# Changing a minibinder against an Austropuccinia psidii protein

The target is an integrase catalytic domain-containing protein from Austropuccinia psidii MF-1.

Target sequence (possibly one domain of the protein): MNDEWLCQSCSLAKSKHSPLRTESSQIVNAPGNVVVMDLMGPFPVSMDKKMYALLVQDHHSSLTTFYPLKAKSEAAGFIIEWINKFNNLTNYTVRRLQSDNGGEFSSQRLKEYLDSKGIIHEWTIPYEHHQARKIERTNRMIAEAARSMLVDSLLSVELWPYAFRQAVWVFNRVLHGTSILTPYQQVTGRTPDLTPLKVFG

Starting minibinder: MSKEEKIKKEIKKLRKEYLKKVVELVKKFAETLKKIKKEGKLTDELLEELEEVFKEQKKVDKEYAKKLKEILKKR

Structure prediction before any mutation:
Amino acid sequence: MNDEWLCQSCSLAKSKHSPLRTESSQIVNAPGNVVVMDLMGPFPVSMDKKMYALLVQDHHSSLTTFYPLKAKSEAAGFIIEWINKFNNLTNYTVRRLQSDNGGEFSSQRLKEYLDSKGIIHEWTIPYEHHQARKIERTNRMIAEAARSMLVDSLLSVELWPYAFRQAVWVFNRVLHGTSILTPYQQVTGRTPDLTPLKVFG
Amino acid sequence: MSKEEKIKKEIKKLRKEYLKKVVELVKKFAETLKKIKKEGKLTDELLEELEEVFKEQKKVDKEYAKKLKEILKKR
Repeated sequence: MNDEWLCQSCSLAKSKHSPLRTESSQIVNAPGNVVVMDLMGPFPVSMDKKMYALLVQDHHSSLTTFYPLKAKSEAAGFIIEWINKFNNLTNYTVRRLQSDNGGEFSSQRLKEYLDSKGIIHEWTIPYEHHQARKIERTNRMIAEAARSMLVDSLLSVELWPYAFRQAVWVFNRVLHGTSILTPYQQVTGRTPDLTPLKVFG
Repeated sequence: MSKEEKIKKEIKKLRKEYLKKVVELVKKFAETLKKIKKEGKLTDELLEELEEVFKEQKKVDKEYAKKLKEILKKR
């Protein structure tokens, strides 16, 4: 079965919003502008006693990061770690963080951190936001790939975090949709995108 | 060859070398899974082998990022 065909079905969803561009109110379309989070599980308890999968995705690049969690309450700490790493290790800065209204994303610790950095936390409604649909499709792709690894190799389900880690690592290093750069290449190899400003000048 | 063309050629060469290492590590991961299937369980030795693959992935990613940054500084 060829997994590369998975991207064709998502390219037809089209919303005609290009006539509404404004010079100062347009969202800058660059890595970090919108970061989306989702939590999956519970899964069977792993060898390391993990039960949940936190996925963090940069919307522009599709770069996806996986954290296995023992409990939903650990999510805030990993999200903060992710933001710090992204901001420090790339030429980009996180601007908006999107999640559903799950309790794990509503902690006071996370709220205080985001406020201190001026990061806007937006609550998404499933299937109404383009960004939410993308991470949901990514979650299905990652989970399906991980499950296939376990089933094909007759591995114990206790190893599900290793399968997820591998699936995400590979996901970031293949081409998706019409992009000419992999998610990993987009974040590590791009200078800050000033092209929209030059087009206006 | 212009400065920009030389930089693009260097990046292309670096990405090709990196892709080779990515494929090699994917193969190592798959080989470790086959050993676990043959053994029928995850021994301490095989768990260490999996963790070594993940350590190598991190090392290869860091080296790629470092080399790419050096090339981009030439602009």

All structures and binding effects here come from calculation, and only experiments could confirm them.

## 1. Leu47 to Lys

Changing Leu47 to Lys, in the binder's second helix, is predicted to be helpful. The leucine rests against target Tyr162, whereas the lysine only grazes that ring and target Met47. Lighter contact does not readily explain a gain, although a flexible, charged side chain may suit a partly exposed spot. This variant becomes the working design.

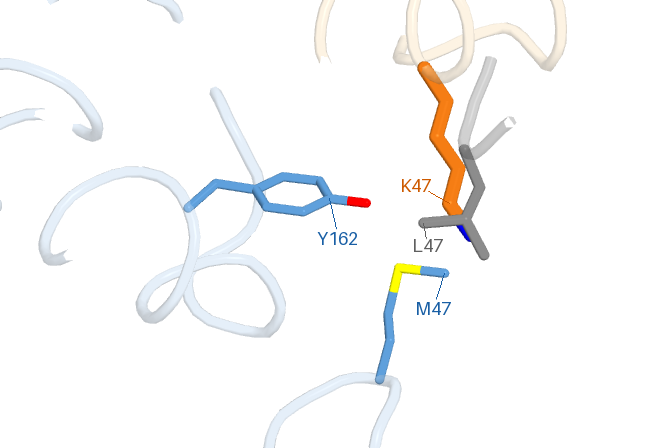
Leu47 to Lys, with the old side chain in gray, the new one in orange, and target Met47 and Tyr162 in blue. Only one of the repeated predictions is pictured each time, with dashes for its possible hydrogen bonds; the text goes by what most predictions agree on, which may be fewer bonds.

## 2. Leu68 to Lys

Predicted affinity falls sharply with Leu68 to Lys, toward the end of the binder's second helix. Leucine sits against Gly189 in a target loop, but with lysine the binder cannot be placed reliably. A nonpolar side chain may help seat this end of the helix, so Leu68 stays.

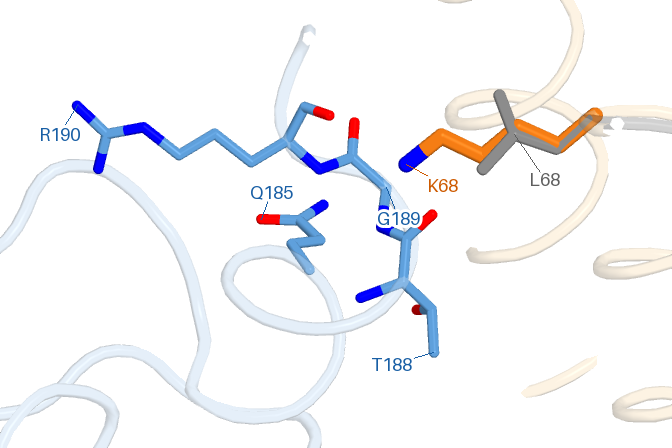
Leu68 to Lys, overlaid on the earlier design's pose, with target Gln185, Thr188, Gly189 and Arg190.

## 3. Lys73 to Val

Lys73 to Val, near the binder's C-terminus, is disfavored by the calculation. Neither residue keeps a contact with the target, yet the binder shifts. Its Phe29 and Leu42 gain packing against target Tyr162 and its Lys37 against Leu155, while its Tyr18, Val22 and Leu33 lose theirs with target Tyr184, Arg173 and Ser153, respectively. Valine's poor helix-forming tendency could be an indirect cause. Lys73 is retained.

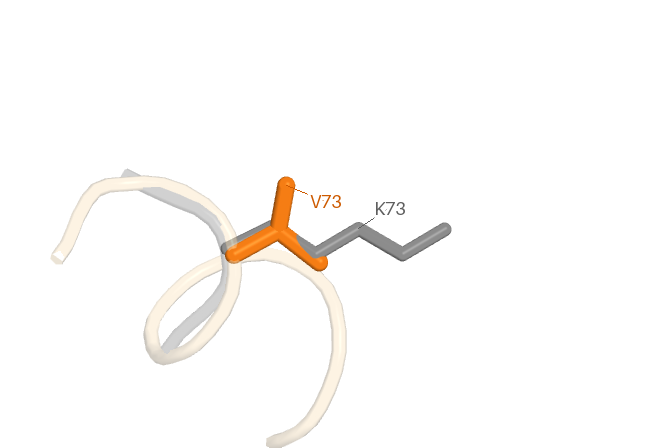
Lys73 to Val, with the old binder overlaid on the new pose and no target residue near enough to draw.

## 4. Lys37 to Met

With Lys37 to Met in the first helix, the variant is expected to be a much weaker binder. The lysine lies against target Ser153 and Leu154, and the methionine variant has no dependable bound arrangement. Methionine offers similar length without the charged tip, which suggests that a polar end matters beside this target loop. The change is dropped.

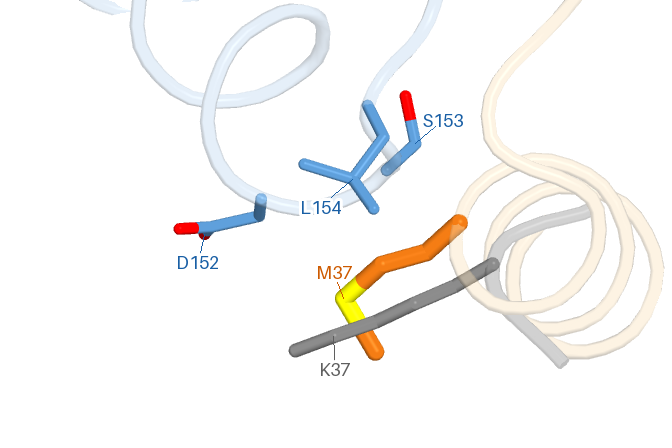
Lys37 to Met, overlaid on the earlier design's pose, with target Asp152, Ser153 and Leu154.

## 5. Val26 to Thr and Val60 to Ala

Together, Val26 to Thr in the binder's first helix and Val60 to Ala in its second are expected to enhance affinity. Position 26 brushes target Gln166, Trp169 and Val170 both before and after, and position 60 has no lasting contact in either form.

Threonine keeps valine's shape while placing a hydroxyl near the target glutamine, and alanine suits a helix better than valine does. Either could contribute, but their effects cannot be separated. Both enter the working design.

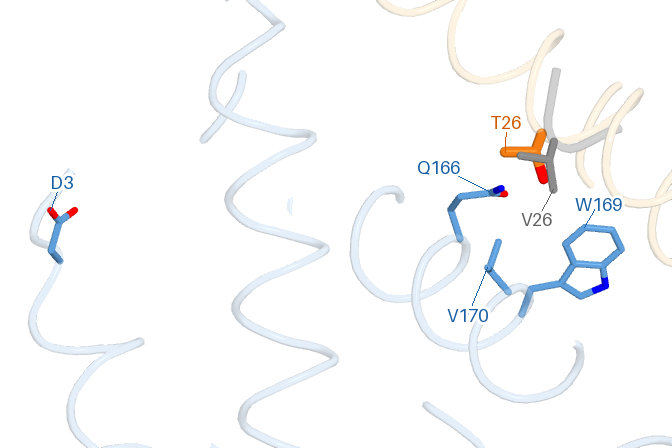
Val26 to Thr, with target Asp3, Gln166, Trp169 and Val170.

## 6. Glu51 to Ala

Glu51 to Ala, in the binder's second helix, is predicted to be very harmful. The glutamate forms a hydrogen bond with target Tyr162, while alanine makes no persistent contact. Removing an acceptor for the tyrosine's hydroxyl is a plausible cause, and Glu51 stays.

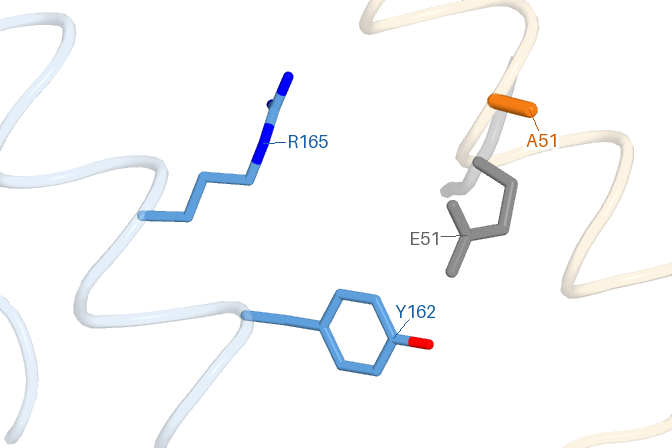
Glu51 to Ala, with target Tyr162 and Arg165.

## 7. Asp61 to Ala

The calculation strongly disfavors Asp61 to Ala in the binder's second helix. Aspartate makes a hydrogen bond to target Trp169 and a salt bridge with Arg173, and it meets target Tyr184 through packing and a backbone hydrogen bond. With alanine, no trustworthy pose emerges. A methyl group can replace neither of the carboxylate's polar interactions, so the binder probably loses an anchor. Asp61 is kept.

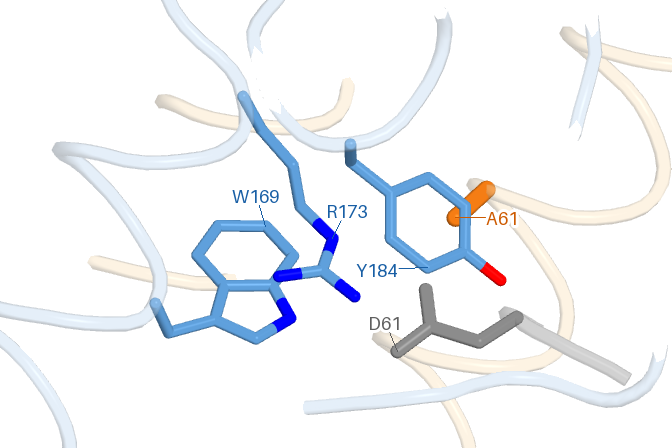
Asp61 to Ala, with target Trp169, Arg173 and Tyr184.

## 8. Phe29 to Tyr

Phe29 to Tyr, in the binder's first helix, is expected to reduce affinity greatly. Phenylalanine nestles against target Met149 and Gln166. Tyrosine keeps those partners, adds target Tyr162 and Arg165, and hydrogen bonds to the Tyr162 backbone.

However, the binder moves. Its Arg15 trades target Gln185 for Leu175, and its Val22 and Thr26 gain packing, but the aromatic contacts from binder Tyr18 to target Tyr184 and from binder Phe54 to target Tyr162 disappear. Making room for the hydroxyl seems to cost more than the new bond returns. The working design keeps Phe29.

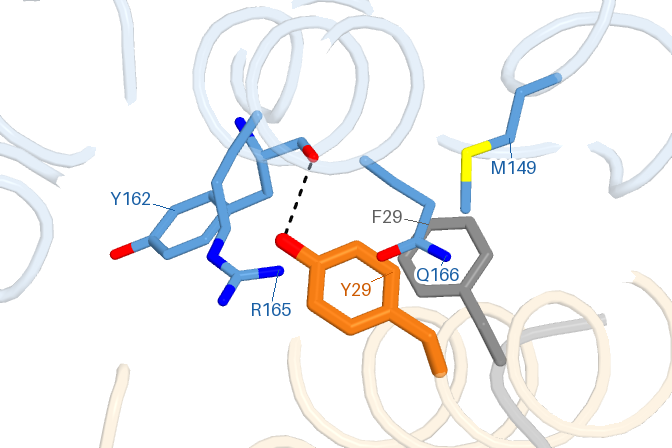
Phe29 to Tyr, with target Met149, Tyr162, Arg165 and Gln166.

## 9. Asp61 to Trp

Changing binder Asp61 to Trp sends predicted affinity down steeply. The aspartate's network with target Trp169, Arg173 and Tyr184 gives way to a complex that cannot be modelled with confidence. Since both small alanine and bulky tryptophan fare badly, the missing carboxylate is the likeliest shared cause, though crowding may add to it here. The variant is set aside.

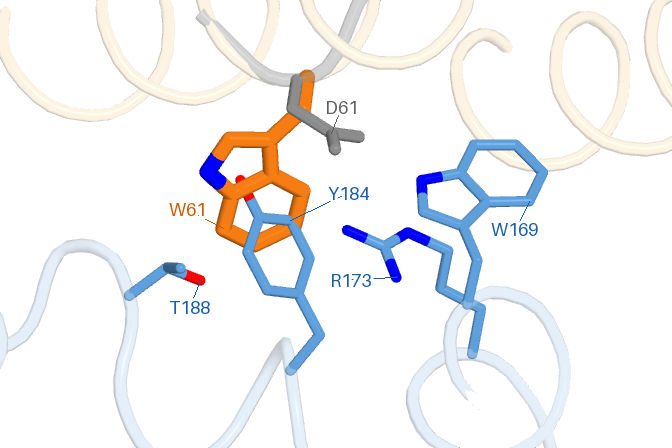
Asp61 to Trp, overlaid on the earlier design's pose, with target Trp169, Arg173, Tyr184 and Thr188.

## 10. Tyr18 to Phe and Leu33 to Ile

Pairing Tyr18 to Phe with Leu33 to Ile, both in the binder's first helix, is predicted to be harmful. Phenylalanine still lies against target Arg173 and Tyr184 but lacks tyrosine's hydrogen bond to the arginine. Position 33 keeps a faint contact with target Met149 and exchanges another, with Ser153, for Leu159.

Binder Lys58 also moves away from the similarly charged target Arg165, which ought to help. The lost hydrogen bond may outweigh that, but isoleucine could share the blame. Neither change is kept.

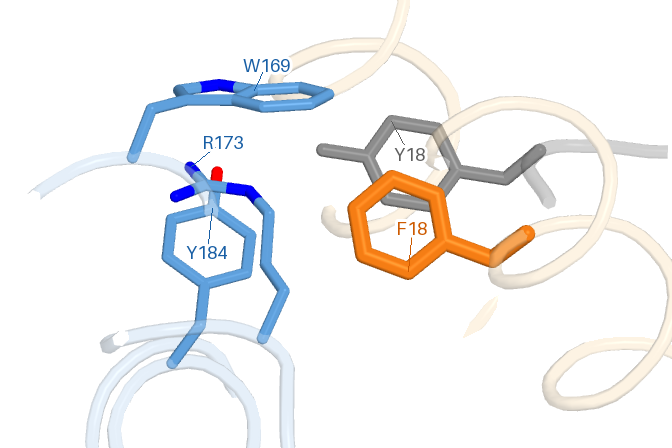
Tyr18 to Phe, with target Trp169, Arg173 and Tyr184.

## 11. Glu51 to Lys

The charge reversal Glu51 to Lys is expected to give a far weaker binder. Glutamate's hydrogen bond to target Tyr162 goes, and lysine finds no stable partner. Binder Asp61 also loses its backbone hydrogen bond with target Tyr184. Separating binder Lys58 from target Arg165 evidently does not compensate. As with alanine, the missing acceptor may be the problem, and Glu51 remains.

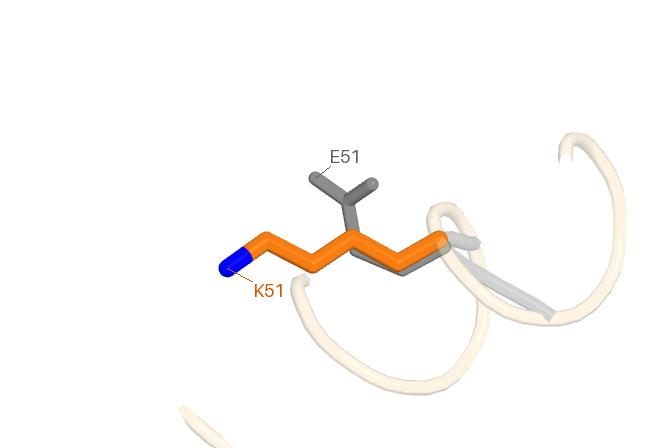
Glu51 to Lys, with the old binder overlaid on the new pose and no target residue within drawing range.

## 12. Val22 to Trp

Val22 to Trp, in the binder's first helix, is heavily disfavored by the calculation. Valine fits against target Trp169 and Arg173, while tryptophan leaves the binder's placement uncertain. The large ring probably crowds the same target residues that binder Asp61 engages. Val22 stays.

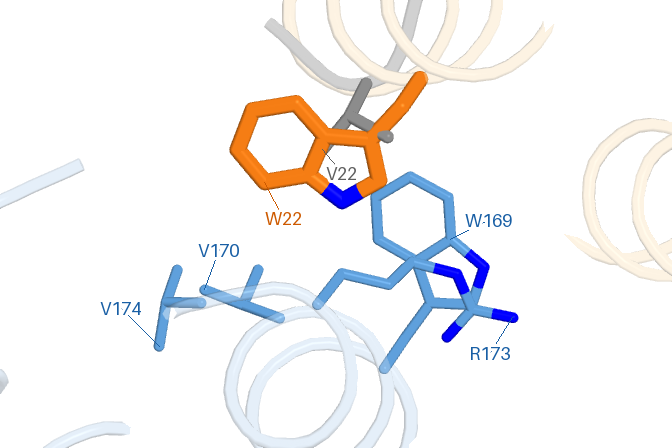
Val22 to Trp, with target Trp169, Val170, Arg173 and Val174.

## 13. Phe54 to Trp and Leu68 to Gln

Predicted affinity falls when Phe54 to Trp and Leu68 to Gln are combined in the binder's second helix. Phenylalanine contacts target Tyr162 and Arg165, whereas tryptophan keeps only the arginine. Position 68 leaves target Gly189 for Gln185, hydrogen bonding to its side chain and backbone.

The pose changes too: binder Leu33 and Ile36 gain packing, while binder Arg15 and Tyr18 lose theirs with target Gln185 and Tyr184. The new hydrogen bonds apparently do not offset the altered fit, though neither change can be singled out. Both are discarded.

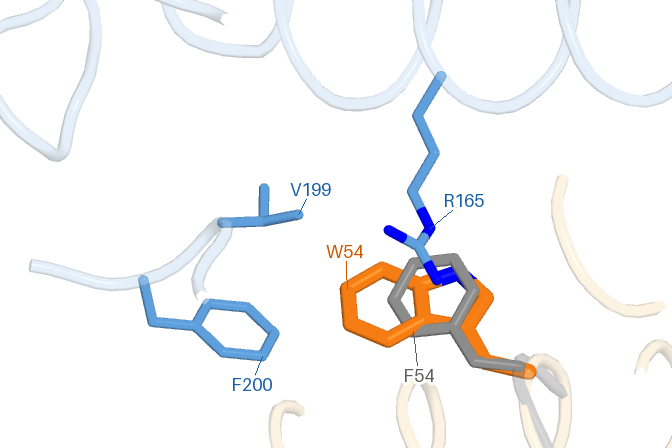
Phe54 to Trp, with the old binder overlaid on the new pose, beside target Arg165, Val199 and Phe200.

## 14. Glu51 to Arg

Glu51 to Arg in the binder is expected to reduce affinity substantially. Arginine only skims target Tyr162, without glutamate's hydrogen bond, and the backbone bond between binder Asp61 and target Tyr184 is again lost. New contacts elsewhere, including a hydrogen bond from binder Gln57 to target Arg165, do not rescue it. Alanine, lysine and arginine all point toward a preference for an acceptor or negative charge here, and Glu51 is retained.

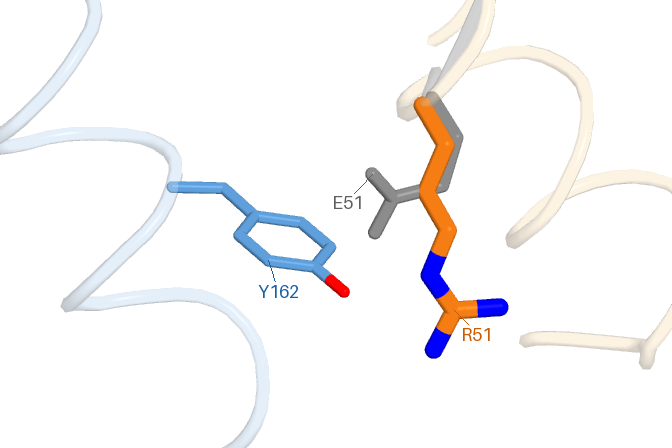
Glu51 to Arg, with the old binder overlaid on the new pose, beside target Tyr162.

## 15. Lys69 to Arg

Predicted affinity rises with Lys69 to Arg, late in the binder's second helix. Lysine has no consistent target contact, while arginine lightly touches Asp193 and Leu194 in a target loop. Binder Lys37 also gains packing against target Leu150. Arginine's longer reach toward the aspartate may help, although such light contact makes this tentative. The change is carried forward.

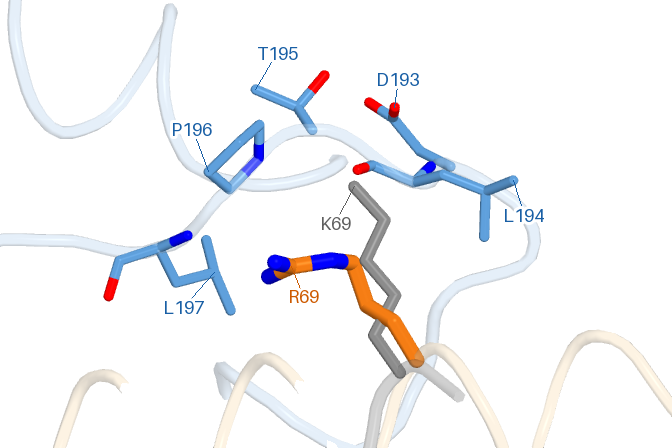
Lys69 to Arg, with target Asp193, Leu194, Thr195, Pro196 and Leu197.

## What this target wants from a binder

The best design combines Val26 to Thr, Leu47 to Lys, Val60 to Ala and Lys69 to Arg. It is expected to be a much stronger binder than the start, and its interface is modelled with confidence.

Final sequence: MSKEEKIKKEIKKLRKEYLKKVVELTKKFAETLKKIKKEGKLTDELKEELEEVFKEQKKADKEYAKKLREILKKR

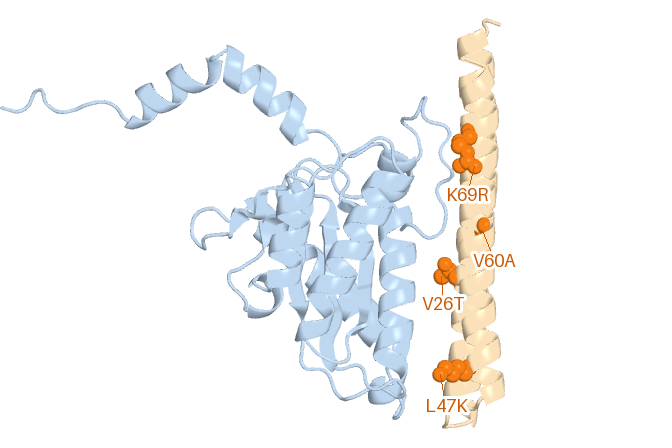
The whole final complex, with the target in pale blue, the binder in pale orange and side chains that differ from the start as orange spheres.

The predictions favor preserving the contacts around target Trp169, Arg173 and Tyr184. On the binder, that means a carboxylate at 61, a compact nonpolar residue at 22 and probably tyrosine at 18. Around target Met149, Tyr162, Arg165 and Gln166, they favor phenylalanine at binder position 29 and, less certainly, at 54. Binder Thr26 and Gln57 both hydrogen bond to target Gln166 in the final model.

The calculations also prefer that the binder keep Lys37, which ends up hydrogen bonding to the backbone of target Met149 and Val151, and nonpolar Leu68, which ends up against target Thr188. Binder Glu51 is strongly preferred over every replacement tried, although its bond to target Tyr162 is absent from the final model.

The predicted gains come from modest changes, mostly at positions with little or no target contact. The predictions argue against removing the binder's acids at 51 and 61, adding bulk at 22 or a hydroxyl at 29, or placing methionine at 37, lysine at 68 or valine at 73. They also caution against counting a new hydrogen bond as a gain when existing packing is lost along with it.